The starting design was a 78-residue helical minibinder set against a DUF3888 domain-containing protein from Paenibacillus. All structures and outcomes here came from computational prediction, and real binding may differ.

Target sequence: MKKLVKYSLPIAFLVLASVTQALPTHAEPKENTVYKTTYATTENIFLDTIHPELNKFVLNKYGSLVPWADSNIVEIKRLVSPTKFTYQVKIIFKVFGEGGKDWGIDQITLNYDSHYHNKELKDPSLKPEIELVEYQHVIPIPK

Starting binder: SFSELVERFVETSDEDDGREIVRRAARDPDPERYLEALAQSNPDFFRKFVERLLAVLSGEYGREARALIRRLGFSIPQ

Predicted structure:
């Protein structure tokens, strides 16, 4: 296993497309559709779900490609009004500078609105809304 | 710089740049760490990188490229 990590999904999308093309490569064997399992948390699921938005915030902040990793949620608050609940989430992660030699720590604060508790708007088809509240360089990448 | 080397390689598929990436990642942990983080943060860009690296490198460099990708925890059917 070591490692056949399922997070290679984007890589696996291209690779799976190569493997899953029209020809059934094995249809009947037992290896078909077998998943490797590992432990995960609801934090993992949530961070994966919002990853495209997080990456947009990082790209916009730096104006160029900056690799980042090891994201963690450090705080969640529920903001309550008479008509809805919104979750304010703080996420901290490493950002890597030139060639991976130096790294820093950034923090994103965002509002996540699932619309589930919005008394004024209960459209089941409405996607969650993610709003950037603050982007902070907690430890800037060293020069 | 290594960041510029990677970005130029993905854009141009230049074989010499691909060889240099593999060479640096074999000698120094910083380039491999950079690629590992890139795979997490920018999976679409990283997928292009892997595709082009495996497409342009052959022989020993091709074997080293596959070894690098495997060390980063990915499985490539080609």
């Amino acid at each position: 296993m070591k490692k056949l990590v399922k997070y290679s999904l984007p890589i696996a999308f291209l690779v799976l497309a190569s493997v899953t093309q029209a020809l059934p490569t094995h249809a009947e064997p037992k290896e078909n559709t077998v998943y490797k399992t590992t432990y995960a948390t609801t934090e993992n699921i949530f961070l994966d779900t919002i990853h495209p938005e997080l990456n947009k915030f990082v790209l916009n902040k730096y104006g160029s490609l900056v690799p980042w990793a090891d994201s963690n949620i450090v705080e969640i608050k529920r903001l309550v009004s008479p008509t809805k609940f919104t979750y304010q989430v703080k996420i901290i992660f490493k950002v890597f500078g030139e060639g991976g030699k130096d790294w820093g720590i950034d923090q994103i604060t965002l509002n996540y609105d699932s619309h589930y508790h919005n008394k004024e708007l209960k459209d089941p088809s409405l996607k969650p809304e993610i709003e950037l509240v603050e982007y902070q360089h907690v430890i800037p990448i060293p020069k | 710089s290594f960041s510029e080397l990677v970005e130029r390689f993905v854009e141009t598929s230049d074989e010499d740049d691909g060889r240099e990436i593999v060479r640096r990642a074999a000698r120094d942990p910083d380039p491999e760490r950079y690629l590992e983080a890139l795979a997490q943060s920018n999976p679409d860009f990283f997928r292009k990188f892997v595709e082009r690296l495996l497409a342009v490198l052959s022989g020993e460099y091709g074997r080293e490229a596959r070894a690098l990708i495997r060390r980063l925890g990915f499985s490539i059917p080609q």

The binder sat mainly on its third helix, which lay across the target's loops. Binder Y34, A37, L38 and S41 gathered around target P67, while binder E7, L38, N42 and F45 surrounded target L65. At the binder's N-terminus, S1 and S3 hydrogen-bonded to target E98. Each design below was compared with the parent sequence, meaning the best one found up to that point.

## Design 1: F74Q

F74Q was predicted to be deleterious. In the binder's C-terminal tail, F74 had made no steady contact with the target. The glutamine only grazed target K36, and the binder shifted position. These contacts did not explain the drop.

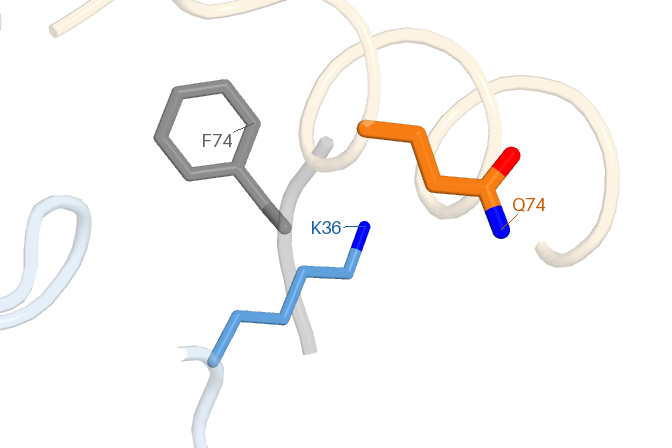
F74Q near target K36, with the old binder overlaid on the new pose, the old side chain in gray, the new one in orange and the target in blue. In every panel, a dashed line is a polar contact in that particular model; the description keeps to bonds found in a majority of the models.

## Design 2: E7R/N42D

E7R/N42D ranked far lower than the parent sequence. Binder E7, in helix 1, and N42, in the loop after helix 3, had both rested against target L65, and now the binder could not be placed reliably. Altering the charges around that hydrophobic leucine may have been costly, but neither change was tested alone.

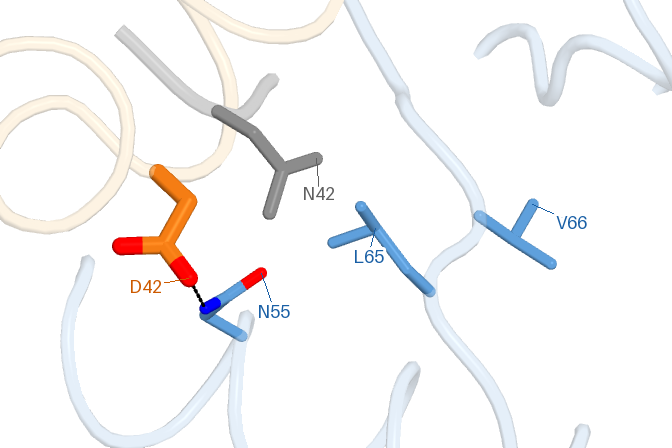
N42D with target N55, L65 and V66.

## Design 3: Y34M/F74L

Y34M/F74L was predicted to be strongly deleterious, leaving no dependable binding arrangement. The ring of binder Y34 had covered target P67, G99 and G100, whereas F74 had no regular partner. Proline and glycine offer good surfaces for a flat aromatic ring, so a flexible methionine was plausibly a poor substitute, though the tail change may also have mattered.

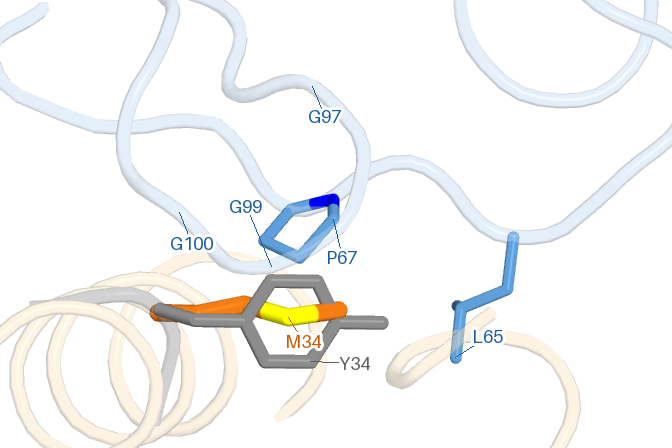
Y34M with target P67, G99 and G100.

## Design 4: S1N/F45L

The pair S1N/F45L came out neutral. Binder S1's hydrogen bond to target E98 gave way to a faint touch from asparagine. In helix 4, the smaller L45 lost F45's contact with target L65, and binder N42 also left L65 as the pose shifted. These contacts appeared dispensable, but the parent sequence stayed.

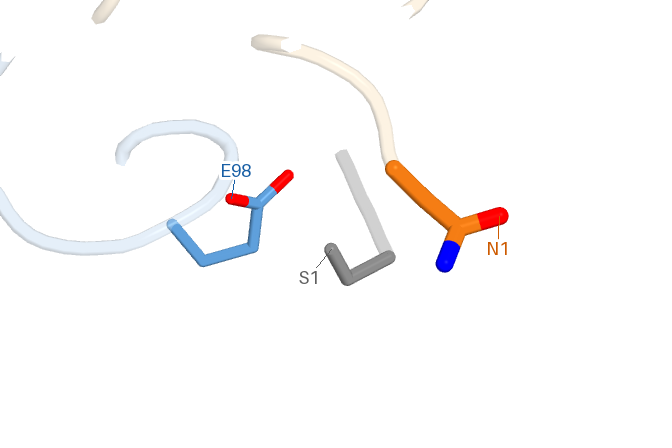
S1N beside target E98.

## Design 5: S3R/R33Y/A37V/I76A

With S3R/R33Y/A37V/I76A, the binder ranked far lower, and its position became uncertain. Binder S3 had hydrogen-bonded to target E98, R33 had leaned on target F96, and A37 had fitted against target P67 and F96. I76, in the tail, had no lasting contact. A branched valine may have crowded the alanine's site, but the four changes could not be separated.

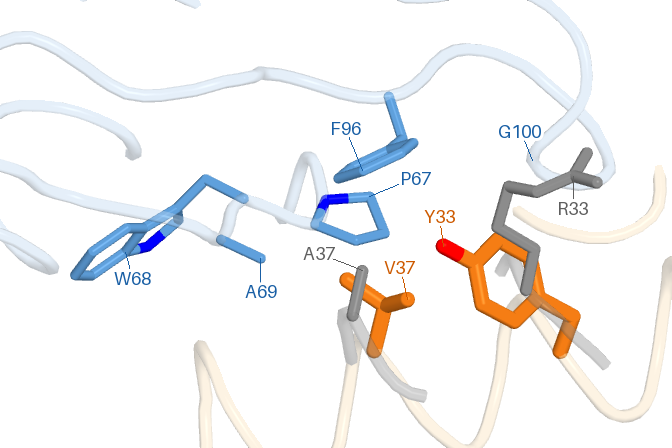
A37V and R33Y with target P67, W68, A69 and F96.

## Design 6: S41Y

S41Y alone was predicted to be strongly deleterious. At the end of binder helix 3, S41 had nestled against target P67 and W68, hydrogen-bonding to the backbone of W68 and, through its own backbone, to target H51. With tyrosine, no convincing complex emerged. The large ring probably could neither fit there nor put its hydroxyl where serine's had been.

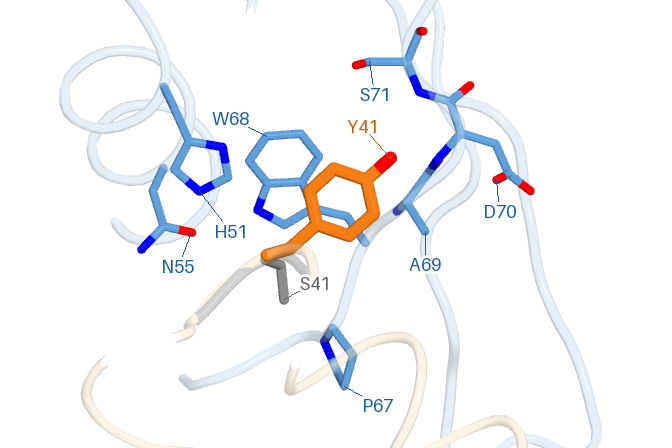
S41Y overlaid on the earlier pose, with target H51, N55, P67 and W68.

## Design 7: K48E

K48E ranked about level with the parent sequence and was not kept. Although the pose moved, neither lysine nor glutamate at this helix 4 position engaged the target consistently, which probably explained why a charge reversal was tolerated.

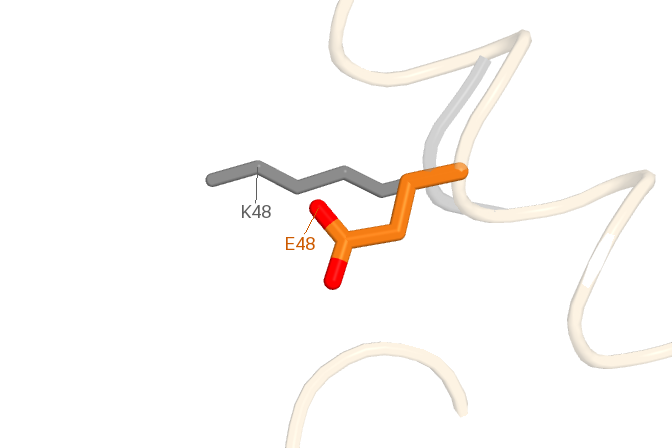
K48E, with no target residue near enough to be drawn.

## Design 8: Y34W

Y34W was predicted to be beneficial and entered the parent sequence. Tryptophan covered the same target residues as tyrosine: P67, G99 and G100. As the binder resettled, its R33 gained a hydrogen bond to the backbone of target G100, while its N42 loosened from target L65. The broader ring likely covered the proline and glycine surface better, which also fitted the poor showing of the design with methionine here.

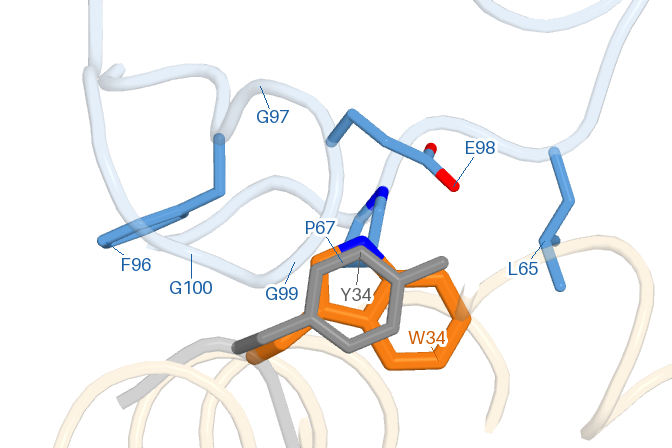
Y34W with target L65, P67, G99 and G100.

## Design 9: N42H/K48E

N42H/K48E ranked higher, and both changes were carried forward. Binder N42 had only brushed target N55 and L65, whereas histidine settled against both and hydrogen-bonded to N55. The backbone of binder S41 also gained a hydrogen bond to N55. Position 48 still had no steady partner, and K48E had been neutral in an earlier background, so the histidine's polar ring was the likelier source of the gain.

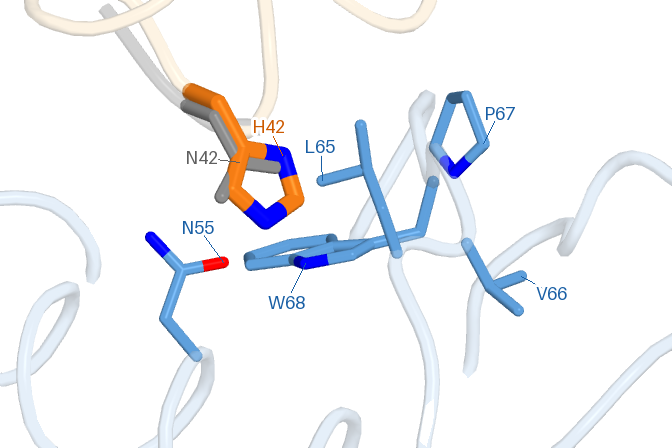
N42H with target N55, L65 and P67.

## Design 10: A37L

A37L ranked far lower. Leucine kept alanine's contacts with target P67 and F96 and added target G100, but the binder moved. Binder D30 formed a salt bridge with target K101 and slid from target G100 to G99, binder R33 traded target F96 for G100, and binder F2 lost target G99. The larger side chain seemed to push helix 3 out of its seat, and the new contacts did not compensate.

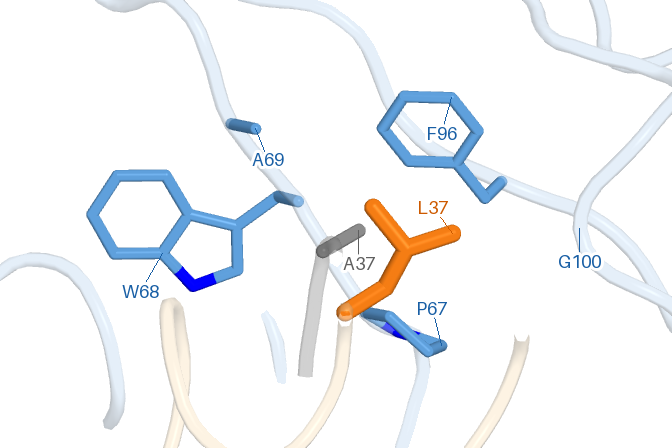
A37L with target P67, F96 and G100.

## Design 11: F74Y

F74Y was predicted to be neutral and was not retained. Like phenylalanine, tyrosine found no stable contact from the binder's tail, so its hydroxyl apparently added little. Elsewhere, binder W34 lost a hydrogen bond to the backbone of target G97 at no evident cost.

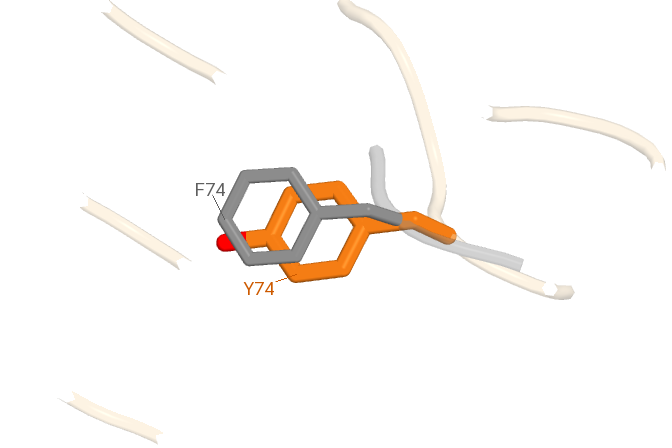
F74Y, with no target residue close enough to show.

## Design 12: S1V/D30R

S1V/D30R ranked about the same, leaving the parent sequence in place. Valine stayed against target E98 without serine's hydrogen bond. In helix 3, arginine lay against target G100 and K101 as aspartate had, suggesting that charge mattered little there despite the nearby lysine. Target L65 gained a contact with binder W34 and lost one with binder E7.

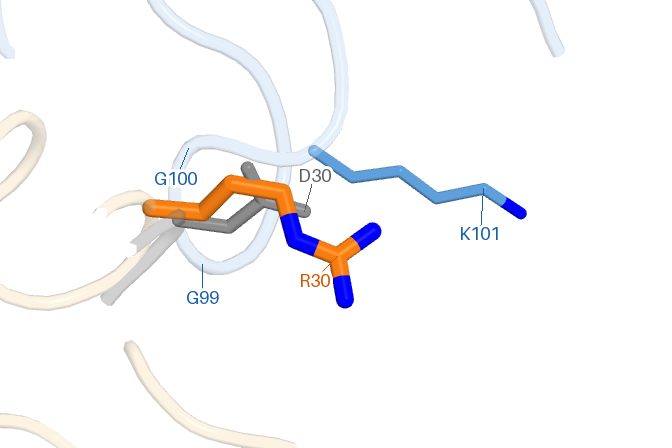
D30R with target G99, G100 and K101.

## Design 13: A39G

The prediction for A39G was neutral, and the change was not adopted. Although position 39 belonged to binder helix 3, neither residue there held a contact with the target. Glycine tends to destabilize helices, but no penalty showed.

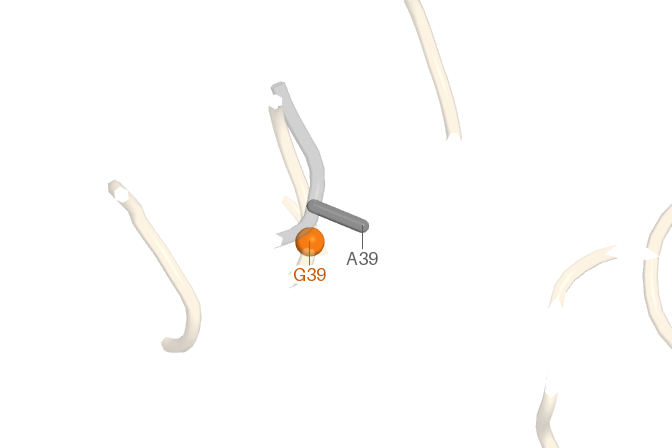
A39G, with no target residue within drawing range.

## Design 14: S1R/A37E/S41H/H42F

S1R/A37E/S41H/H42F was predicted to be strongly deleterious, and the binder had no well-defined placement. The changes replaced the binder side chains that had hydrogen-bonded to the target: S1 to E98, S41 to the W68 backbone and H42 to N55. They also added bulk at positions 37 and 41, beside target P67. Crowding was a plausible cause, given the single changes A37L and S41Y, though no individual change could be blamed.

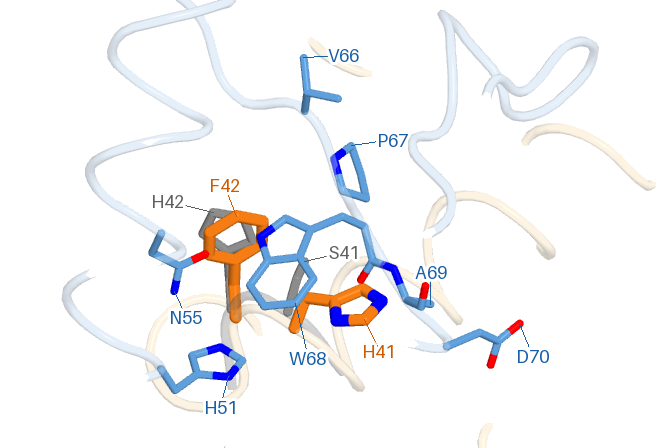
S41H and H42F overlaid on the earlier pose, with target H51, N55, P67 and W68.

## Design 15: R52K/F74Y/S75T/Q78N

R52K/F74Y/S75T/Q78N ranked higher and became the parent sequence. None of these positions had been in steady contact before, and K52 in helix 4 still was not, but the tail now lay along another target loop. Binder Y74 rested on target V34, Y35 and K36. T75 lay against target Y35 and formed a hydrogen bond between their backbones, and N78 hydrogen-bonded to target N32.

Binder V50 also reached target V34, and the backbone of binder L72 hydrogen-bonded to target K36. At target L65, binder W34 took over from F45, while losing its bond to target G97. The added tail interface probably accounted for the gain. Since F74Y alone had been neutral, at least one of the other changes appeared necessary.

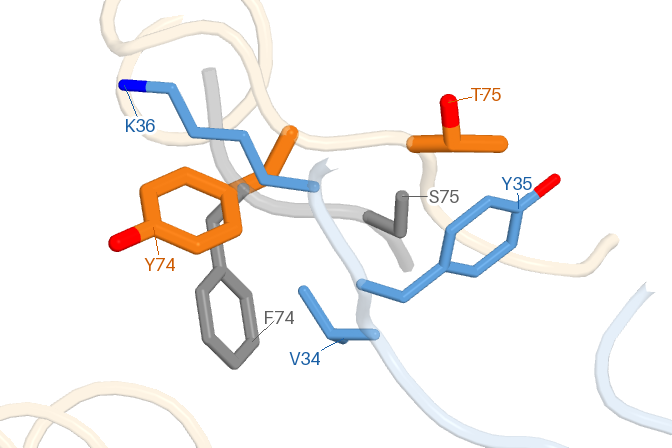
F74Y and S75T with target V34, Y35 and K36, the old binder overlaid on the new pose.

## Design 16: E7H/Q40R/V50K/Y74Q

E7H/Q40R/V50K/Y74Q ranked lower and was dropped. Binder H7 kept glutamate's contact with target L65. In helix 3, Q40 had touched target A69 and hydrogen-bonded to the backbone of target D70, whereas arginine only skimmed target H51, W68 and A69. K50 and Q74 lost their predecessors' hold on the target loop around V34.

The pose shifted too. Binder F2 and S3 lost hydrogen bonds to target E98, and W34 left target L65 and regained its G97 bond as F45 returned to L65. Polar side chains likely suited V34 poorly, but the loss could not be pinned on one change.

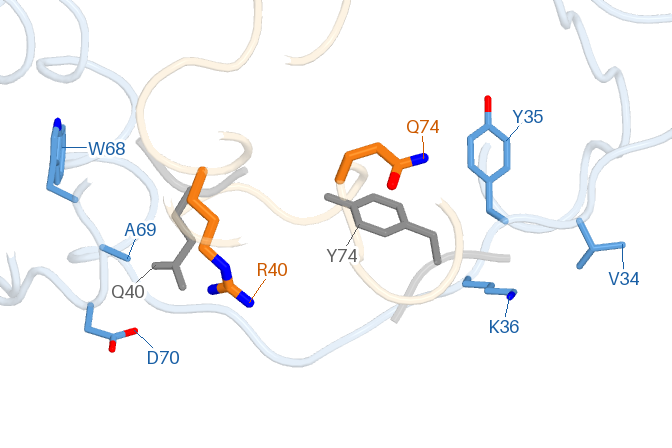
Q40R and Y74Q with target V34, Y35, K36, W68, A69 and D70.

## The final sequence and what the target wants

Design 15 was the best overall, carrying Y34W/N42H/K48E/R52K/F74Y/S75T/Q78N. It ranked far higher than the start, and its interface was predicted with confidence.

Final binder: SFSELVERFVETSDEDDGREIVRRAARDPDPERWLEALAQSHPDFFREFVEKLLAVLSGEYGREARALIRRLGYTIPN

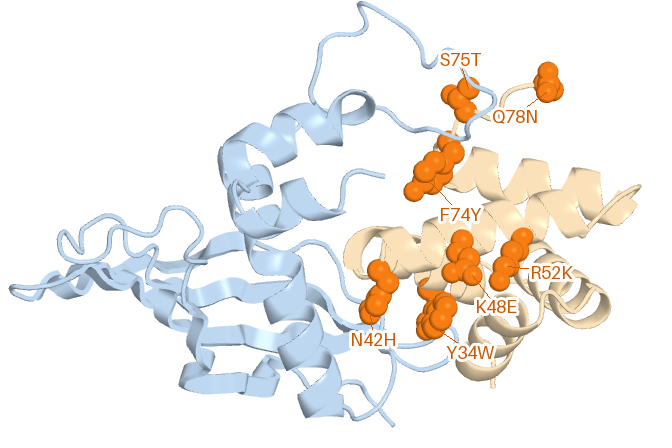
The whole final complex, with the target in pale blue, the binder in pale orange and side chains that differ from the start as orange spheres.

The predictions favored a binder whose third helix fitted closely around target P67. That meant a broad aromatic at binder position 34 over the proline and glycines, a small alanine at 37 and a small hydrogen-bonding serine at 41. L38, never varied, bridged target L65 and P67. Polar groups appeared to suit the edge of this patch, with Q40 bonding to the backbone of target D70 and H42 resting against target N55.

The binder's ends extended the modelled interface. Its first three residues hydrogen-bonded to target E98, although position 1 tolerated substitution. The favored tail followed target N32 to K36, with aromatic Y74 and hydrophobic V50 and I76 around target V34, and hydrogen bonds from N78 and the backbones of L72 and T75.

The predictions argued most clearly against bulk at binder positions 37 and 41, and also disfavored glutamine at 74. With less certainty, because the changes came in groups, they argued against losing the ring at 34 or placing a charge at 40, 42 or 50.